Researcher: The target is a copper-binding protein of the plastocyanin/azurin family from Aliamphritea, possibly one domain of it.

Its sequence is: MKISLMLVVVMGLAGVNSFAQEYEIGQKNKEFTVKELTVRVGDKMTFTNQDPFFHNIYSLSESQSFDLGSYPKGNQRSVVAEKPGTLTVECAIHPNMQMTIHVEE

The starting minibinder, 88 residues long, is: DEELVDVVLDYDGETFTFKVPKKYAKEFASKLKALVKAYKGKPEKMKQVLKHFQQPIEYVNNNPEYDIEELMEQNLKEMGELLEELKQ

Co-folded model of the target and the binder:
């Protein structure tokens, strides 16, 4: 009846090391609520439109390009970081609305 | 006021169609042409701009609880602001 708690914990920890993190970024007053973010491959970034007009989210970055489309207030769009590198994330018609996501292994 | 007409732009091998109320069609088309000129040499960014105007118009046209005239007024305002920012 005595498996050392320490031995069980060590065996359990070997299987519990790679949960993806989730980050929430707002779009408010034609700005991102976070201007710079560091994440790891596999992490999820969720963008929420907090303005009374449409925003979009896209990146033309070499490591990962994406276009999450245009969406109204209260809606969200998400993307998963797939490769190490730097993502410049923008809204197409608000050129001062830009943020940087650093993706690490 | 609800008569929709097509504004059509062929750009970089793609056709973009915008179904807008007739009263806005001329100014919208004129600002699209000005934006194409302002984005000379930046076709991928211009495609993002075109999609950003196309998708909300389609969304609002398919969701009648939204006001297409309010969207077009906002679009024309934002196109003007974008054109001013691109001059710098």

Where does it sit?

Modeller: It covers target strands carrying N56, Y58, D67 and S70, and loops presenting K30, F53, F54, L60, P72 and A92 through P95, mainly using its second and third helices. All structures and binding changes here are computed predictions, not measurements. Each design is compared with the template, the best design so far.

Researcher: True or false: swapping E to M at position 44 would outperform the starting template.

Modeller: False, they are predicted to tie. In helix 2, binder E44 only grazes target L60. Methionine rests against that leucine, and binder Q55 picks up target G69, but the added contact brings no evident benefit. The template stays.

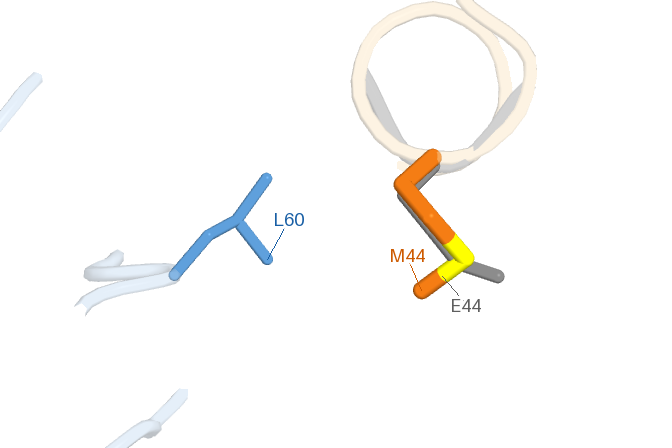
E to M at position 44 beside target L60, with the old side chain gray, the new one orange and the target blue. These views use one predicted model apiece and draw its polar contacts as dashes; the text counts only contacts that most of the models share.

Researcher: Is Q to W at position 48 expected to keep, gain or lose binding?

Modeller: It is expected to lose binding. Binder Q48, in helix 2, lies against target Y58, and tryptophan also reaches L60 and D67. Binder K45 gains a hydrogen bond to target Y58, but binder H52 and E78 lose theirs, and binder V49 leaves target A92. The bulky ring may unsettle the wider interface.

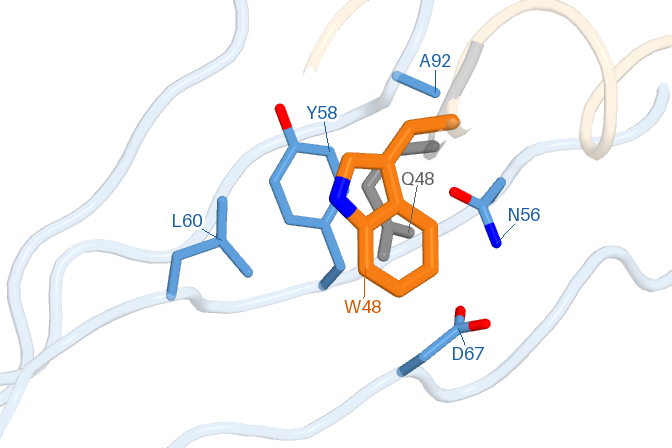
Q to W at position 48, with target Y58, L60 and D67.

Researcher: Tell me whether E to K at position 78 gains or loses affinity.

Modeller: It loses a great deal of predicted affinity. From helix 3, binder E78 leans on target I93 and hydrogen-bonds to target H94. The lysine design cannot be placed reliably, so its contacts are unknown. Plausibly the swap breaks that bond and puts an unwelcome positive charge near target K30.

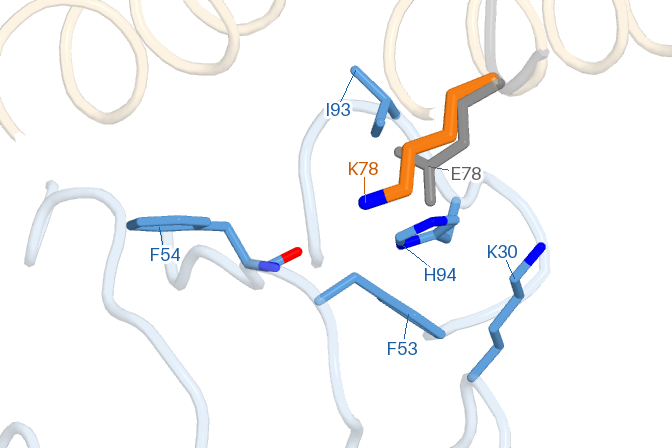
E to K at position 78, overlaid on the template's pose, with target K30, I93 and H94.

Researcher: Is E to K at position 81 going to bind worse?

Modeller: Yes, worse in the prediction. Binder E81, in helix 3, forms a salt bridge with target K30. Lysine puts two positive charges close together instead, probably turning attraction into repulsion.

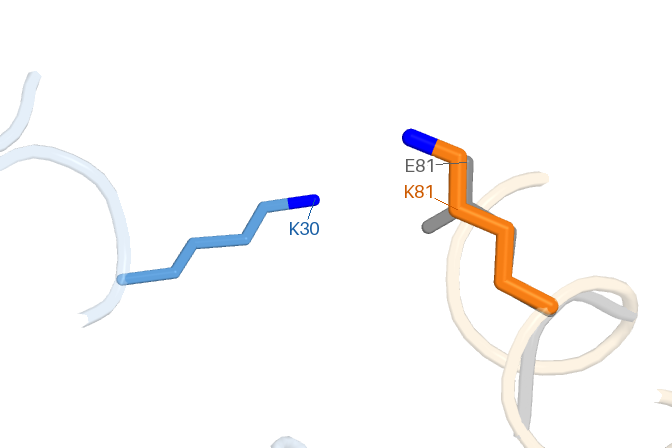
E to K at position 81, with target K30.

Researcher: Rank E to V at position 85 against the template: which binds more strongly?

Modeller: The new design is predicted to be stronger and becomes the template. Both side chains meet target P95 from helix 3, so the contacts alone don't explain the gain. Perhaps an uncharged, nonpolar residue suits the proline ring better than glutamate does.

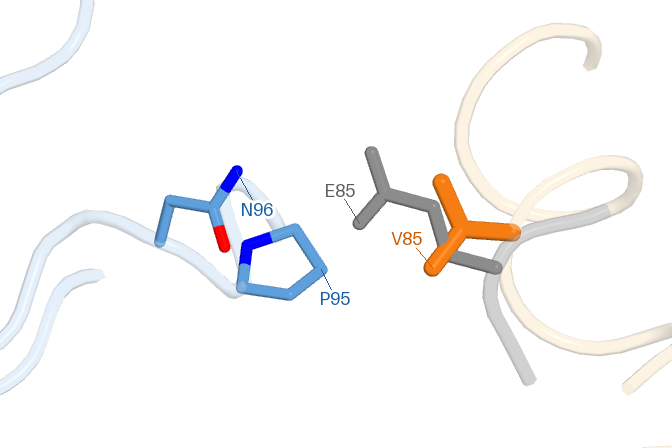
E to V at position 85, with target P95 and N96.

Researcher: Should I prioritize Q to A at position 74 when choosing binders to make?

Modeller: No, predicted binding falls sharply. Binder Q74, in helix 3, lies against target F53, while alanine makes no lasting contact. Binder E78 also loses its packing against target H94. Glutamine's length seems useful for covering the aromatic ring, and may support that neighbouring contact.

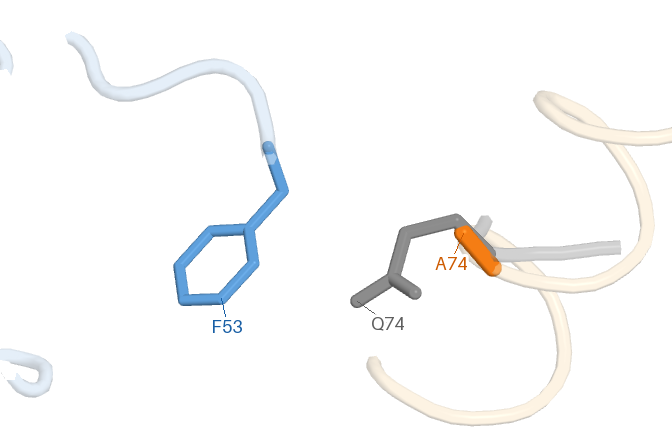
Q to A at position 74, with target F53.

Researcher: True or false: V to A at position 85 would outperform the template.

Modeller: False, the prediction is a tie, so valine stays. Alanine only brushes target P95, where valine sits snugly. This suggests the earlier gain owes more to removing glutamate than to valine's packing.

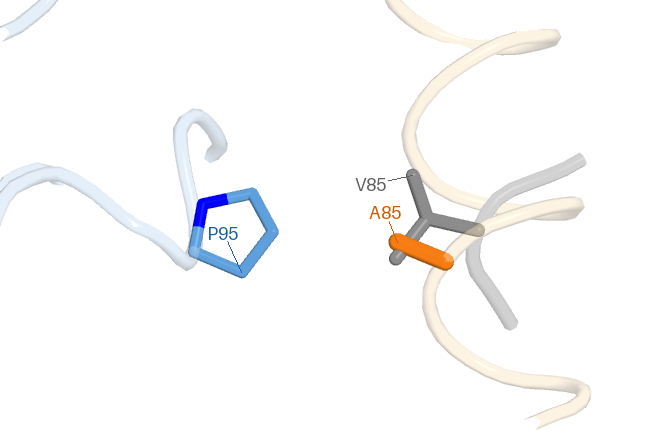
V to A at position 85, with target P95.

Researcher: Would you expect K to V at position 51 to keep, gain or lose binding?

Modeller: I expect it to lose binding. Binder K51, in helix 2, has a salt bridge to target D67 in the starting design, though in this template it only skims D67 and S70. Valine has no stable contact, binder V49 loses target A92, and binder H52 loses target F54. Losing the charge, or putting a beta-branched residue in the helix, may disturb these neighbours.

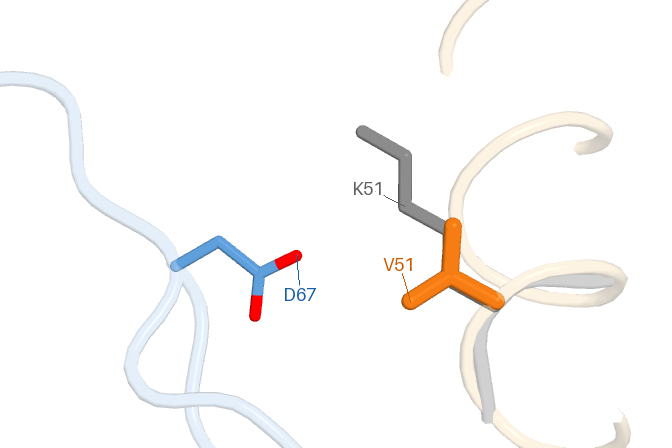
K to V at position 51, with target D67.

Researcher: Does Q to E at position 55 gain or lose affinity?

Modeller: Neither; computed affinity is about the same, and glutamine stays. Both residues hydrogen-bond from helix 2 to the backbone and side chain of target S70. Glutamate brings a like charge near target D67, and binder E78 loses packing against target H94, but the preserved bonds may matter more.

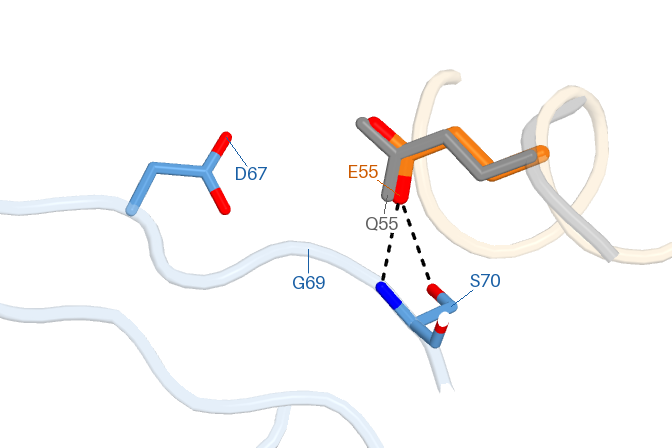
Q to E at position 55, with target D67, G69 and S70.

Researcher: Will E to W at position 78 bind worse?

Modeller: Yes, it is predicted to be far worse. In this template, binder E78 touches target I93 and H94, hydrogen-bonds to H94 and forms a salt bridge with K30. Tryptophan lies against target F53 and I93 but makes neither polar link, and binder V49, H52 and Q74 each lose packing. Together with the lysine result, this points to a need for glutamate's charge and hydrogen bonding.

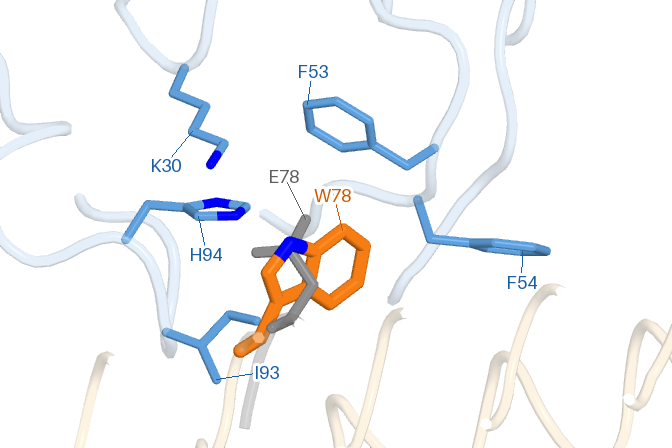
E to W at position 78, with target K30, F53, I93 and H94.

Researcher: Which binds more strongly, P to T at position 56 or the template?

Modeller: The threonine design is modelled as stronger and becomes the template, carrying V85 along. Binder P56 touches target F54 and S70, while threonine keeps only F54. Binder Q55 gains target G69, though packing against target H55, A92 and H94 is lost elsewhere. Those contacts don't readily explain a gain. Proline lacks the backbone hydrogen that helices bond through, so replacing it may let helix 2 settle better.

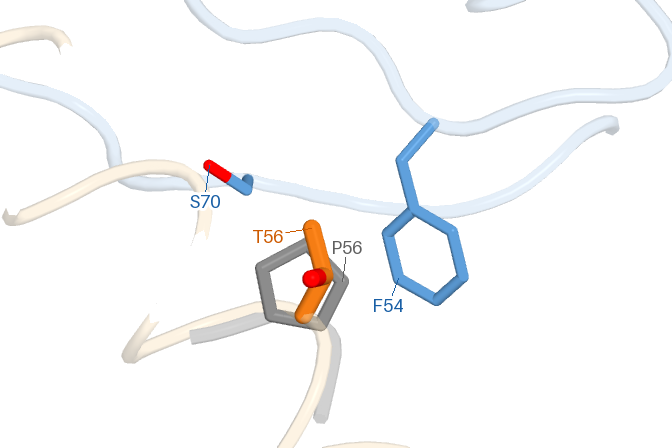
P to T at position 56, with target F54 and S70.

Researcher: Does K to D at position 26 deserve priority?

Modeller: There is no particular reason to choose it; predicted binding is essentially unchanged. This position is in helix 1, and neither residue holds a contact with the target, which probably explains why reversing the charge matters so little.

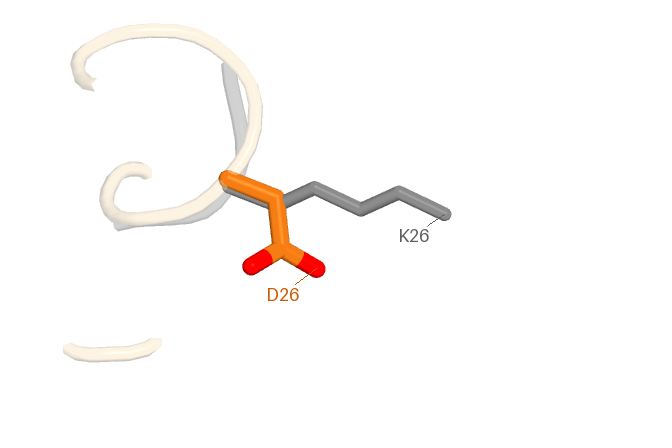
K to D at position 26, with no target residue near enough to draw.

Researcher: True or false: L to F at position 71 would beat the template.

Modeller: False, it is predicted to underperform by a wide margin. Both residues reach target F54 from helix 3. With phenylalanine, however, binder V49 loses target I93, binder H52 loses target N56, and binder Q55 loses a hydrogen bond to target S70. The larger, rigid ring may push helix 2 out of position.

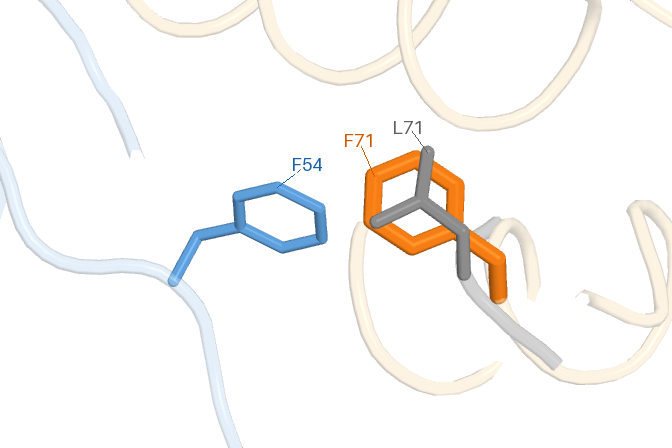
L to F at position 71, with target F54.

Researcher: Is H to N at position 52 likely to keep, gain or lose binding?

Modeller: A large loss is predicted. Binder H52, in helix 2, nestles among target F54, N56 and I93 and hydrogen-bonds to S70. Asparagine keeps that bond but gives up F54, and binder V49 loses target I93. The bond alone seems insufficient without the ring's packing.

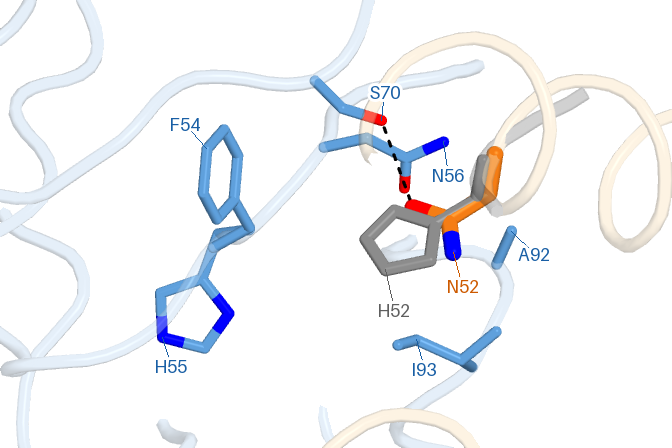
H to N at position 52, with target F54, N56, S70 and I93.

Researcher: Tell me whether E to M at position 44 gains or loses affinity on the current template.

Modeller: Neither; modelled affinity holds level, so glutamate stays. Methionine again turns a glancing contact with target L60 into a closer one, while binder E78 loses its hydrogen bond to target H94. Extra nonpolar contact from here seems to offer no net gain.

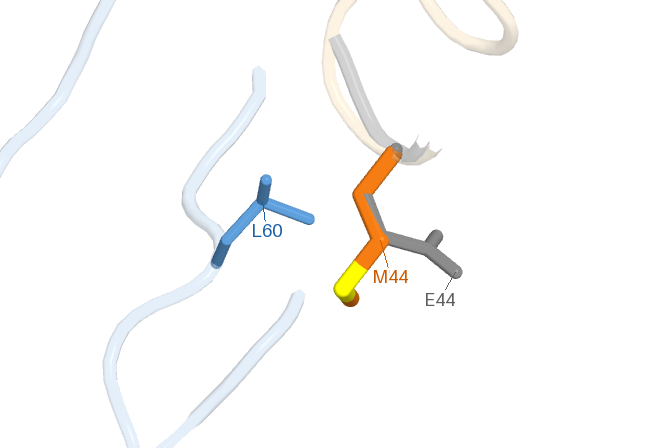
E to M at position 44, with target L60.

Researcher: Is H to M at position 52 going to bind worse?

Modeller: Yes, it is predicted to be worse. Methionine keeps target F54, N56 and I93 and adds H55, C91 and A92, but drops the hydrogen bond to S70. Binder Q55 gains a bond to target D67, and binder E78 regains packing against target H94, without making up the difference. Histidine apparently works by combining packing with a hydrogen bond, and each replacement supplies only part of that.

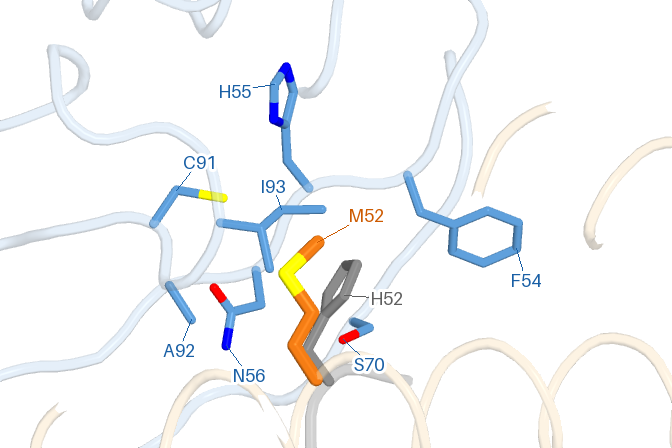
H to M at position 52, with target F54, S70, C91 and I93.

Researcher: How does Q to L at position 48 rank against the template?

Modeller: It is predicted to bind more strongly and becomes the template, retaining T56 and V85. Leucine extends glutamine's contact with target Y58 to L60 and D67. The gain comes despite binder K45 losing its salt bridge to target E90, and binder H52 and Q55 losing target N56 and G69, respectively. Tryptophan reaches the same residues as leucine yet fares worse on the starting template, so moderate nonpolar bulk seems the better fit.

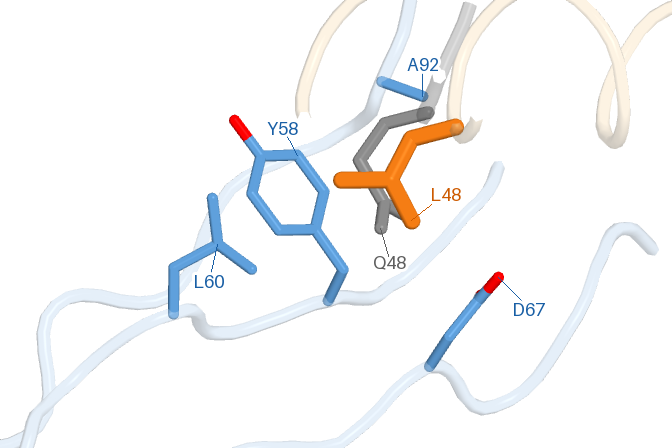
Q to L at position 48, with target Y58, L60 and D67.

Researcher: Should I prioritize Y to E at position 66?

Modeller: Not particularly; expected binding is about equal, and tyrosine stays. Binder Y66 rests on target P72 from a loop, and glutamate lets that contact go. It appears dispensable, perhaps because binder Y59 also covers that proline.

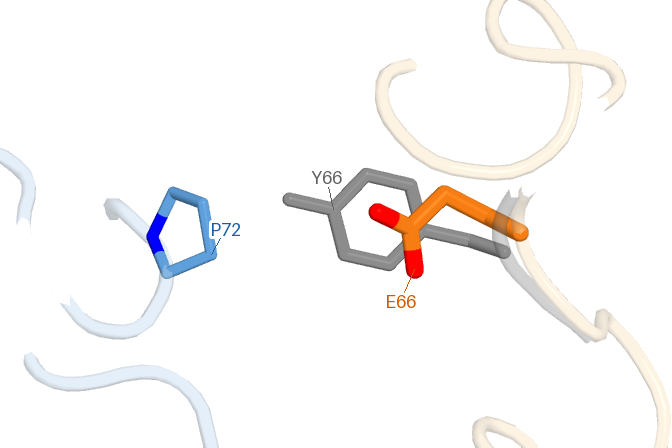
Y to E at position 66, with target P72.

Researcher: True or false: V to A at position 85 would outperform this template.

Modeller: False, they again tie in the prediction, and valine stays. Alanine reduces the contact with target P95 to a light touch, supporting the idea that close packing here is optional.

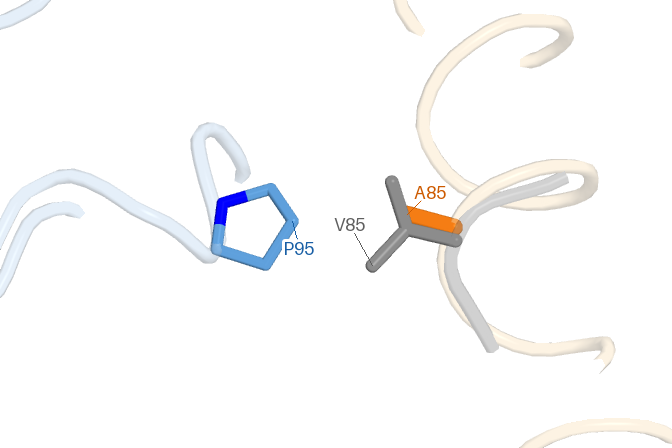
V to A at position 85, beside target P95.

Researcher: Which design is best overall?

Modeller: The one combining Q to L at position 48, P to T at position 56 and E to V at position 85. It is predicted to bind far better than the start, with a confidently modelled interface.

Its sequence is: DEELVDVVLDYDGETFTFKVPKKYAKEFASKLKALVKAYKGKPEKMKLVLKHFQQTIEYVNNNPEYDIEELMEQNLKEMGELLEVLKQ

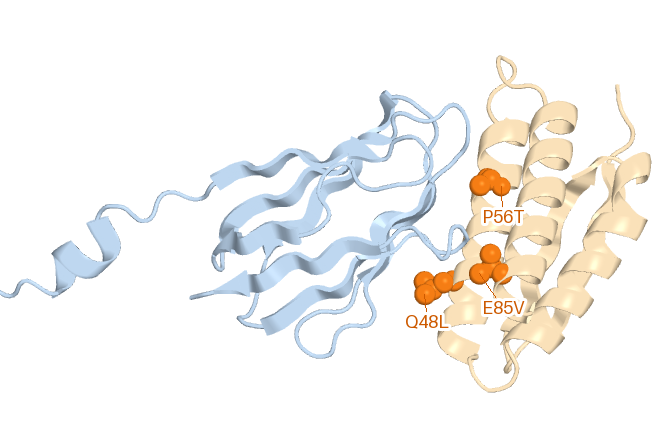
The final complex, with the target pale blue, the binder pale orange and side chains that differ from the start as orange spheres.

Researcher: What does this target want from a binder?

Modeller: The predictions favor close packing around target F53, F54 and I93, supported by specific polar links. On binder helix 2, that means histidine at 52 for both packing and bonding to target S70, leucine at 48 against target Y58 and L60, threonine over proline at 56, and lysine over valine at 51. Glutamine or glutamate serves at 55.

On helix 3, they favor leucine at 71 against target F54, glutamine at 74 against target F53, glutamate at 78 facing target H94, and glutamate at 81 facing target K30. A small nonpolar residue suits 85, while binder positions 26, 44 and 66 tolerate the swaps tried.

They argue against large aromatics at binder positions 48, 71 and 78, positive charge at 78 or 81, and smaller side chains at 52 or 74. Added contact alone is no assurance of better predicted binding, especially when it costs established hydrogen bonds.